Scientist: What are we designing against, and where do we start?

Colleague: The target is a DUF6385 domain-containing protein from Alicyclobacillus, possibly just one domain of it.

Target: MTRPKIRARRSALIFLEQRYTVLATDEFVPLPLEDISHAVQYVYLIHNTGDADAQVFVQVGTDHESLADDLEGILTIRSNQTTVVTPLRFSKFVRLLYRCADPEKTTKLRIVFQAQILR

Starting binder, 82 residues: MIYRRVTERYAARLIRALTRALERRGYSASVLFDADTGDVNVYIAPDSVLVATLRFDGRLEIHRGYPAREIERVIDRVVAAA

Computed backbone of the complex, before any changes:
């Protein structure tokens, strides 16, 4: 039997993490697009550290210029609440959008994107 | 050369204006107010790398190469109008 020396794949799970601390205002703002085409799984962890309710939703798409809302819809995150957004649909790209629910207020969000990528 | 402090209210208007201006130029942008530093950070798809930072004290930093000049011009124009 031939030993697969050069062809031994490094099929390993690589952990990727992106962190954002953002001010949420009255209009939805997209986080940077994440490439999940090779992700085994990914999540957004969202902690509302401010004093007003936040709203978030996820968009997914096969093209970075063609994104659609995920089926989960808009989620409300209360002050001091942490929410996990798990993927409902597979696609190549994902992004989270966020705003403060109250147009007269702002709030602060700590958002962590975590992914396991198969290489 | 008038440096305006980036307050929460100014940041909200700036994010809106920058996002719209960049989209008119064909860029898909994420413009974020960093709540820890007070900076406004601009990311451009699909690489989603940080290309520009408007510091809380008004200084503009350009982080990445091409098309950095066009992005810088758009940001300068928006900042000057605000």
């Amino acid at each position: 039997m031939t030993r697969p020396k050069i062809r031994a794949r490094r099929s390993a799970l690589i952990f990727l993490e992106q962190r954002y601390t953002v001010l949420a205002t009255d209009e939805f703002v997209p986080l940077p697009l994440e490439d999940i085409s090779h992700a085994v799984q990914y999540v957004y962890l969202i902690h509302n550290t401010g004093d007003a309710d936040a709203q978030v939703f996820v968009q997914v798409g096969t093209d970075h210029e063609s994104l659609a809302d995920d089926l989960e819809g808009i989620l409300t995150i209360r002050s001091n609440q942490t929410t996990v957004v798990t993927p409902l649909r597979f696609s190549k790209f994902v992004r989270l959008l966020y705003r403060c629910a109250d147009p007269e207020k702002t709030t602060k969000l700590r958002i962590v994107f975590q992914a396991q990528i198969l290489r | 050369m008038i440096y305006r402090r980036v307050t929460e209210r100014y940041a909200a208007r700036l994010i809106r204006a920058l996002t719209r201006a960049l989209e008119r130029r064909g860029y898909s942008a994420s413009v974020l107010f960093d709540a820890d530093t007070g900076d406004v950070n601009v990311y451009i798809a699909p690489d989603s790398v940080l290309v520009a930072t408007l510091r809380f004290d008004g200084r503009l930093e350009i982080h990445r190469g091409y098309p950095a000049r066009e992005i810088e011009r758009v940001i300068d124009r928006v900042v000057a109008a605000a």

Every structure and binding effect we discuss is a computed prediction; nothing here has been measured in a laboratory.

Scientist: Where does the starting binder sit?

Colleague: On the target's strand residues Y20 to L23 and the loop after them, D26 to L33, with H64, Y98, T106 and K108 nearby. The binder uses helix 1, strand 1 and the loops and strands that follow.

Scientist: The first mutant has four replacements: E8P, R16Q, V31E and P46N. In helix 1, E8 packs on target L23 and hydrogen-bonds T106, while R16 forms salt bridges with target D26 and E27. V31, in strand 1, just grazes V29, and loop residue P46 packs on H64. If these were the only differences from the starting design, would binding remain the same?

Colleague: No, it is predicted to decrease, by a large margin, so the start remains the best design so far. The model gives no trustworthy pose, so the new contacts are unknown. One likely factor is that glutamine has no charge to offer D26 and E27.

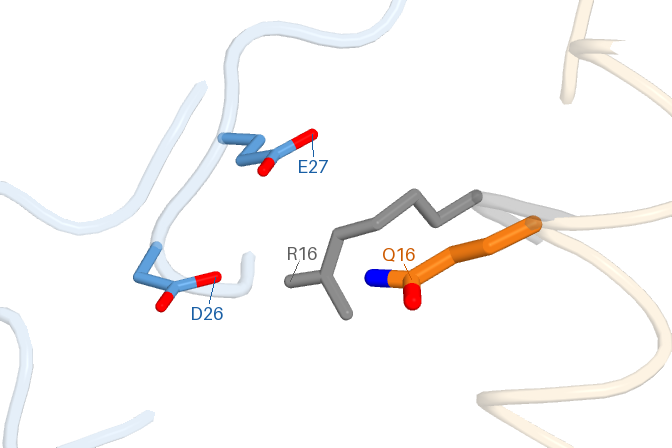
R16Q, old side chain gray and new one orange, near target D26 and E27 in blue, laid onto the earlier design's pose. Only one of the repeated predictions is pictured each time, with dashes for its possible hydrogen bonds; the text goes by what most predictions agree on, which may be fewer bonds.

Scientist: Next, Y10R, A12I, A35T and Y43F. Y10 has no steady target contact, A12 packs on target T25 from helix 1, and Y43 packs on P32 from strand 2. Loop residue A35 shares a backbone hydrogen bond with T21 and packs on T21, V22 and K108. How does this change affinity?

Colleague: It probably raises it, and all four replacements carry forward. I12 still meets T25, F43 still meets P32, and T35 keeps the backbone bond while packing on V22, L23 and K108. Binder S28 also gains contact with H64. Perhaps the larger side chains at 12 and 35 cover more of the target, but nothing separates the four.

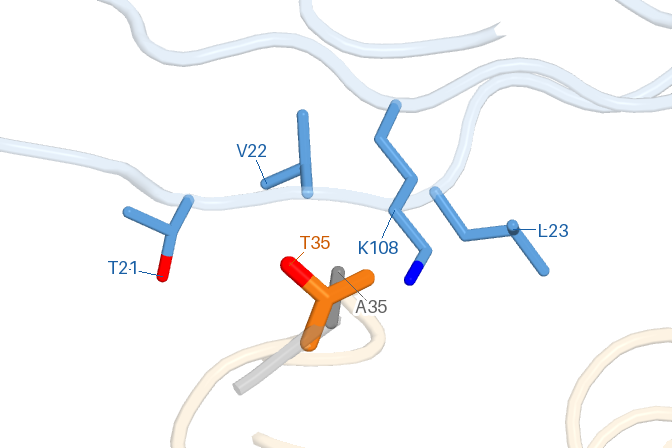
A35T beside target T21, V22, L23 and K108.

Scientist: Now I12L, R16E, F43M and A45N. I12 packs on target T25, R16 pairs with D26 and E27, F43 packs on P32, and loop residue A45 packs on H64. Would this mutant bind less well than the best design so far?

Colleague: Yes, much less well, by prediction, so it is dropped. No dependable pose comes back. R16E probably hurts, since it sets a negative charge against two acidic target residues.

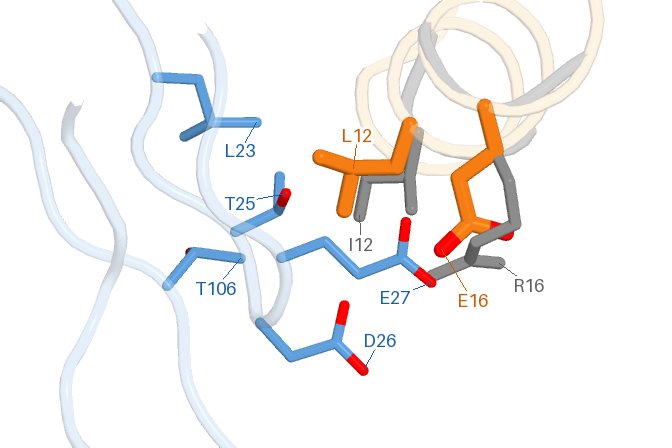
I12L and R16E near target L23, T25, D26, E27 and T106, laid onto the earlier design's pose.

Scientist: Could you tell me how binding shifts, if at all, with R16S, D36H, P46N and S48L? R16 has its salt bridges to target D26 and E27, D36 bonds to and packs on T21, and P46 packs on H64. S48, in strand 3, packs on P32 and hydrogen-bonds the backbone of L33.

Colleague: It is expected to shift downward, so the best design so far stands. S16 only skims E27, and H36 packs on T21 without the hydrogen bond. N46 does gain a bond to H64, and L48 packs on L33 and F93. Those gains probably don't repay the lost charge pairing.

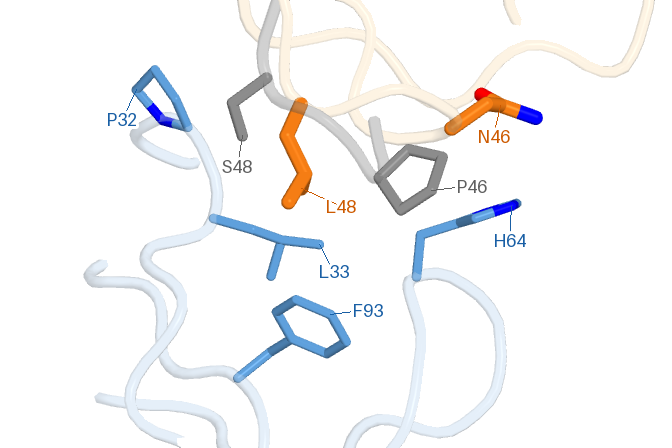
S48L and P46N beside target P32, L33, H64 and F93.

Scientist: Take E8Y, I15V, S30D and F43L. E8 touches target L23 and T106, I15 grazes V29 from helix 1, and F43 packs on P32. S30, in strand 1, packs on L31 and P32 and hydrogen-bonds the backbone of P30 and L31. Is that a stronger or weaker binder?

Colleague: Weaker, and by a lot, in the predictions; nothing is kept. The modelled pose is too uncertain to read contacts from. S30D may contribute, as it brings a charge to a largely nonpolar stretch of the target loop.

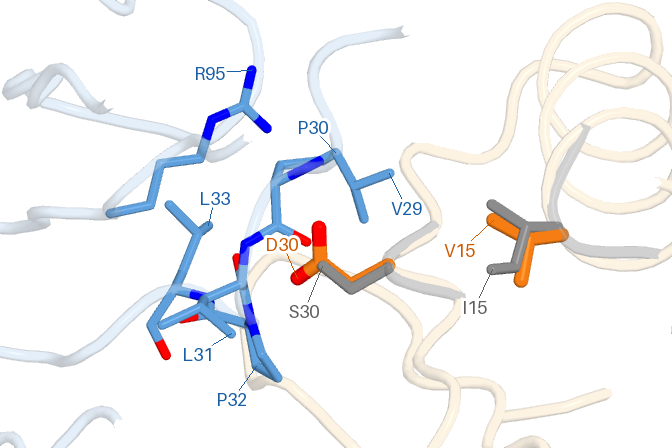
S30D and I15V near target V29, P30, L31, P32, L33 and R95, laid onto the earlier design's pose.

Scientist: What's the verdict on R16K, A29P, F33Y and D76R? R16 pairs with target D26 and E27, A29 barely reaches P30, and D76, in helix 2, has no steady contact. F33, in strand 1, packs on L23 and shares a backbone hydrogen bond with it.

Colleague: Favorable: stronger predicted binding, and all four join the best design so far. K16 keeps the salt bridge to D26 and packs on E27, and Y33 keeps both links to L23. P29 and R76 change little at the interface. Lysine preserves the positive charge, but the contacts don't explain the gain.

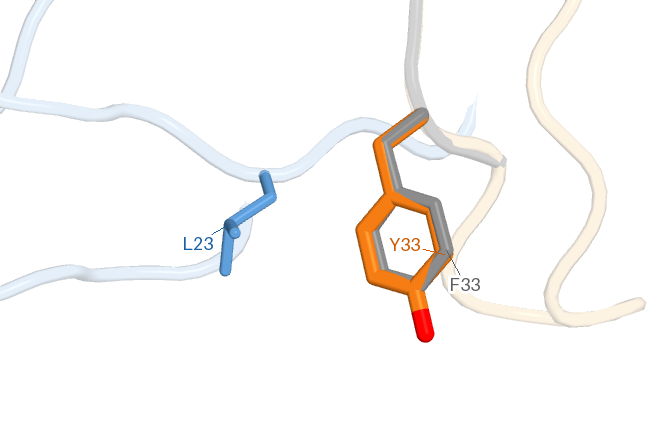
F33Y beside target L23.

Scientist: If R20E, S28L, D34E and T35M were the only differences, would binding remain the same? Helix 1's R20 pairs with target E27, S28 packs on H64, D34 hydrogen-bonds T21, and T35 has its backbone bond to T21 and packs on V22, L23 and K108.

Colleague: No, it is predicted to decrease, so this mutant is set aside. E20 loses its target contact, probably because it now carries the same charge as E27. L28 still packs on H64, E34 packs on T21 without the bond, and M35 keeps its backbone link and adds packing on T21. S30 loses its bond to L31's backbone.

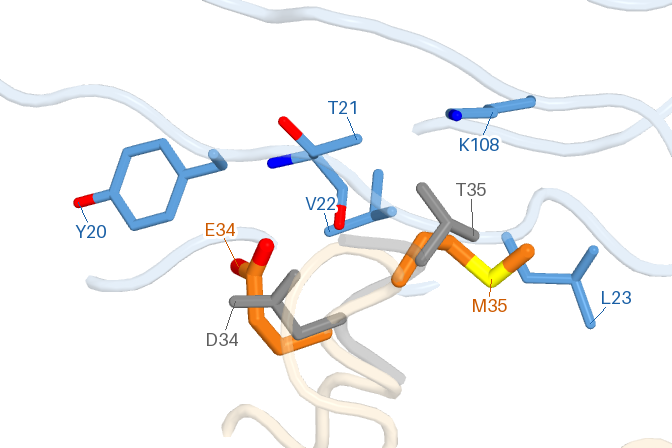
T35M and D34E beside target Y20, T21, V22, L23 and K108.

Scientist: How do S30E, Y33P, T35R and P46E change affinity? S30 bonds to the backbone of target P30 and L31, Y33 holds L23, T35 holds T21 and packs near K108, and P46 packs on H64.

Colleague: They probably lower it severely, so none is adopted. The prediction offers no reliable pose. T35R may be part of the trouble, since it adds positive charge close to K108.

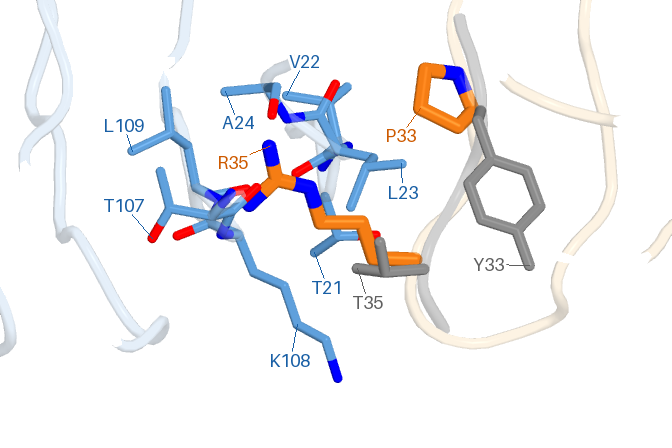
T35R and Y33P near target T21, V22, L23, A24, T107, K108 and L109, laid onto the earlier design's pose.

Scientist: And E8I, I15N, L32R and D34G? E8 touches target L23 and T106, I15 grazes T25 and V29, and D34 bonds to T21. L32, in strand 1, packs on Y20, V22, L31 and Y98. Would this bind less well than the best design so far?

Colleague: Yes, far less well, as modelled, and the best is unchanged. Again the contacts can't be read with confidence. L32R likely matters, because it puts a charge where leucine sat among mostly nonpolar side chains.

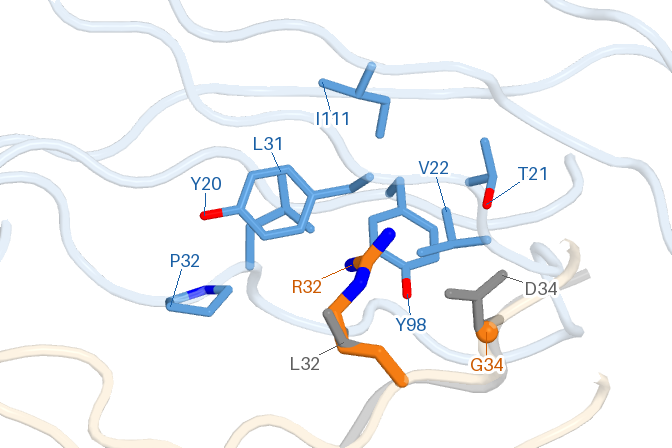
L32R and D34G near target Y20, T21, V22, L31, P32, Y98 and I111, laid onto the earlier design's pose.

Scientist: How does binding shift, if at all, with K16R, S30E, T35E and S48D? K16 pairs with target D26, S30 and S48 bond to the loop's backbone at P30, L31 and L33, and T35 packs on V22, L23 and K108.

Colleague: It is predicted to shift sharply downward, so K16, S30, T35 and S48 stay. No pose is secure enough to describe. K16R keeps its charge, so the three added acids are likelier culprits at a site that already holds D26 and E27.

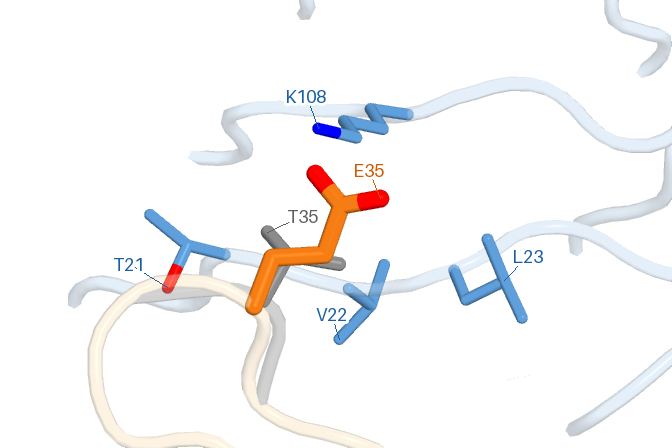
T35E near target T21, V22, L23 and K108, laid onto the earlier design's pose.

Scientist: Suppose we make P29V, Y33H, D36E and P46V. P29 barely meets target P30, Y33 packs on L23 and bonds to its backbone, D36 bonds to and packs on T21, and P46 packs on H64. Stronger or weaker?

Colleague: Weaker, by a wide margin, in the predictions, and the mutant is discarded. Its interface can't be placed reliably, so the cause stays open. Histidine may simply suit nonpolar L23 less than tyrosine does.

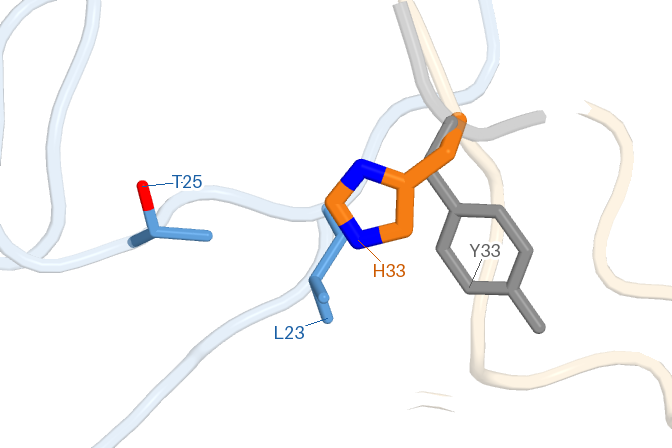
Y33H near target L23 and T25, laid onto the earlier design's pose.

Scientist: What's the verdict on E8H, K16R, S28N and T35V? E8 touches target L23 and T106, K16 pairs with D26 and packs on E27, S28 packs on H64, and T35 has its usual hold on T21, V22, L23 and K108.

Colleague: Unfavorable: weaker predicted binding, so the best design so far holds. Yet H8 keeps both contacts, R16 pairs with D26 and E27, N28 bonds to R95 and H64's backbone, and V35 keeps its backbone bond and packing. The one listed loss is I12's contact with L23, which hardly explains the drop.

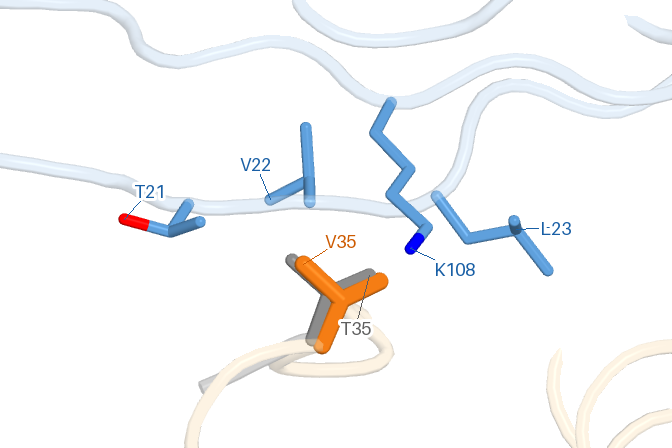
T35V beside target T21, V22, L23 and K108.

Scientist: If I12V, I15K, S30T and L32E were the only differences, would binding remain the same? I12 packs on target L23 and T25, I15 grazes T25 and V29, S30 bonds to the backbone of P30 and L31, and L32 packs on Y20, V22, L31 and Y98.

Colleague: No, it is expected to decrease greatly, and nothing carries over. The pose is not credible enough to list contacts. L32E probably hurts by placing a charge in a mostly nonpolar patch.

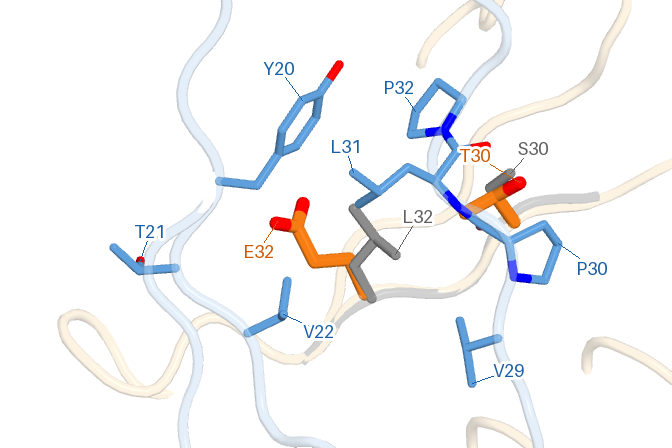
L32E and S30T near target Y20, T21, V22, V29, P30, L31 and P32, laid onto the earlier design's pose.

Scientist: How do I15R, V31I, L32F and Y33K change affinity? I15 and V31 only graze the target, L32 packs on its Y20, V22, L31 and Y98, and Y33 holds L23.

Colleague: They probably lower it by a large amount, so the best is unaltered. R15 gains a salt bridge with E27, I31 still just grazes V29, and F32 swaps Y98 for P32. K33 loses the backbone bond and most of its packing, perhaps because a charged chain suits L23 poorly. E8's bond to T106 goes too.

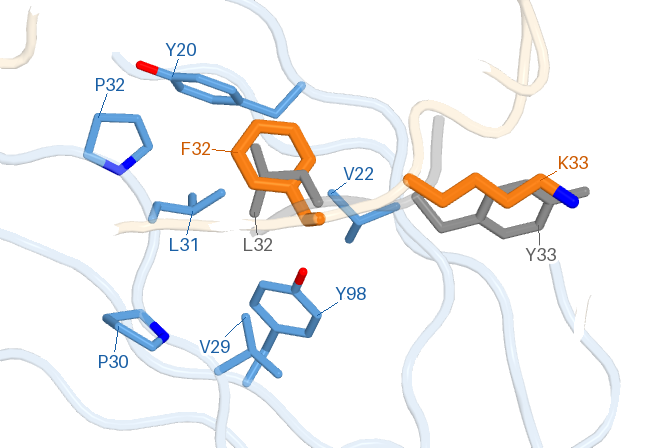
L32F and Y33K beside target Y20, V22, V29, P30, L31, P32 and Y98.

Scientist: These look gentle: I12L, Y33F, T35S and P46H. I12 packs on target L23 and T25, Y33 on L23, T35 on V22, L23 and K108, and P46 on H64. Would this mutant bind less well?

Colleague: Yes, far less well, in the predictions, so all four are rejected. L12 keeps only T25, H46 just brushes H64, and E8 loses its bond to T106. F33 and S35 keep their listed contacts. These modest losses don't fully account for so large a drop.

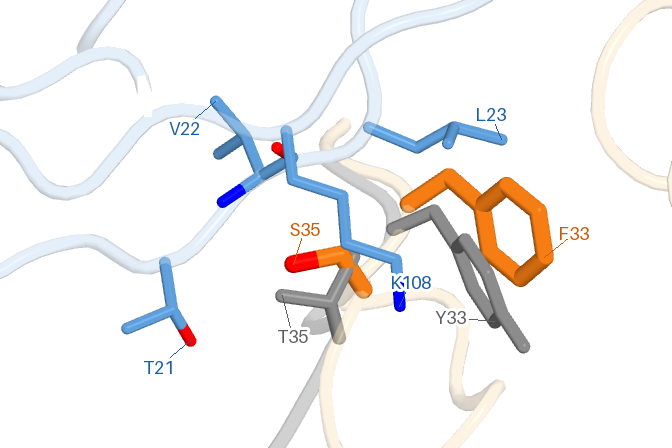
T35S and Y33F beside target T21, V22, L23 and K108.

Scientist: How might binding shift with P29I, L32F, D34T and P46K? P29 barely touches target P30, L32 packs on Y20, V22, L31 and Y98, D34 bonds to T21, and P46 packs on H64.

Colleague: Sharply downward, by prediction, leaving the best design so far in place. No firm pose emerges. Phenylalanine is bulkier than leucine and may fit less well at 32, though the other replacements could matter as much.

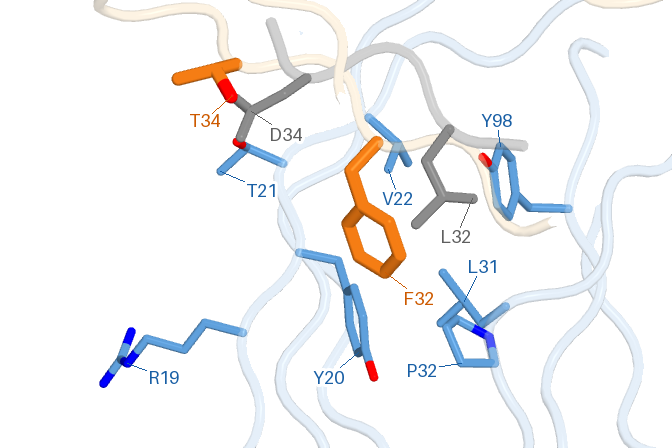
L32F and D34T near target R19, Y20, T21, V22, L31, P32 and Y98, laid onto the earlier design's pose.

Scientist: And K16P, R20L, Y33F and P46D? K16 pairs with target D26, R20 with E27, Y33 holds L23, and P46 packs on H64. Stronger or weaker?

Colleague: Weaker, as computed, so it isn't adopted. P16 and L20 have no steady target contact, D46 scarcely meets H64, and F33 keeps its hold on L23. I12 loses L23 and T25, and D34 loses T21. Removing both positive charges facing D26 and E27 is the likeliest reason.

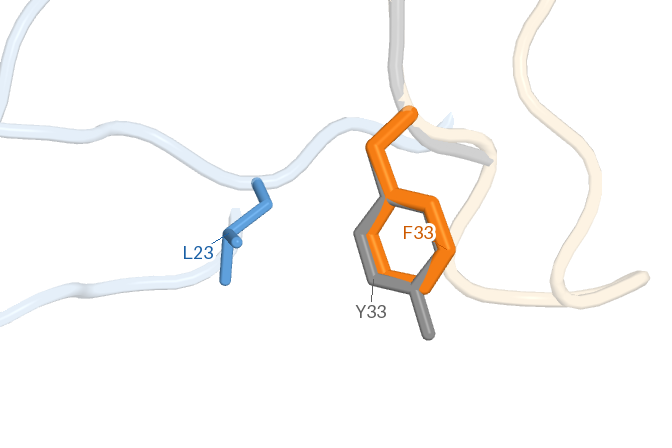
Y33F beside target L23.

Scientist: So which design finishes best?

Colleague: The one carrying Y10R, A12I, A35T, Y43F, R16K, A29P, F33Y and D76R. It is predicted to bind far better than the start.

Final binder: MIYRRVTERRAIRLIKALTRALERRGYSPSVLYDTDTGDVNVFIAPDSVLVATLRFDGRLEIHRGYPAREIERVIRRVVAAA

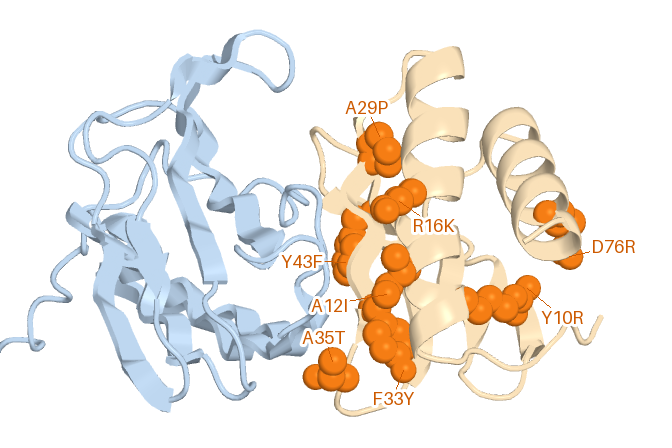
The whole final complex, target pale blue and binder pale orange, with side chains that differ from the start as orange spheres.

Scientist: What does this target want from a binder?

Colleague: The predictions favor positive charge at binder positions 16 and 20, facing target D26 and E27; neutral or acidic replacements there appear only in weaker mutants. At 32 they favor leucine against Y20, V22, L31 and Y98, and charge looks especially unsuitable. Position 33 does best as tyrosine on L23, though phenylalanine keeps the same contacts. Position 35 favors threonine, position 12 isoleucine and position 43 phenylalanine.

Scientist: And the polar positions?

Colleague: Keep small serines at 30 and 48, which bond to the target loop's backbone, and keep D34 and D36 near T21 and E8 near L23 and T106. P46 on H64 also looks worth keeping, since every replacement tried there sits in a weaker mutant. Avoid adding acids near D26 and E27, or positive charge near K108. But replacements always came in fours, so each lesson is a lean, not a proof.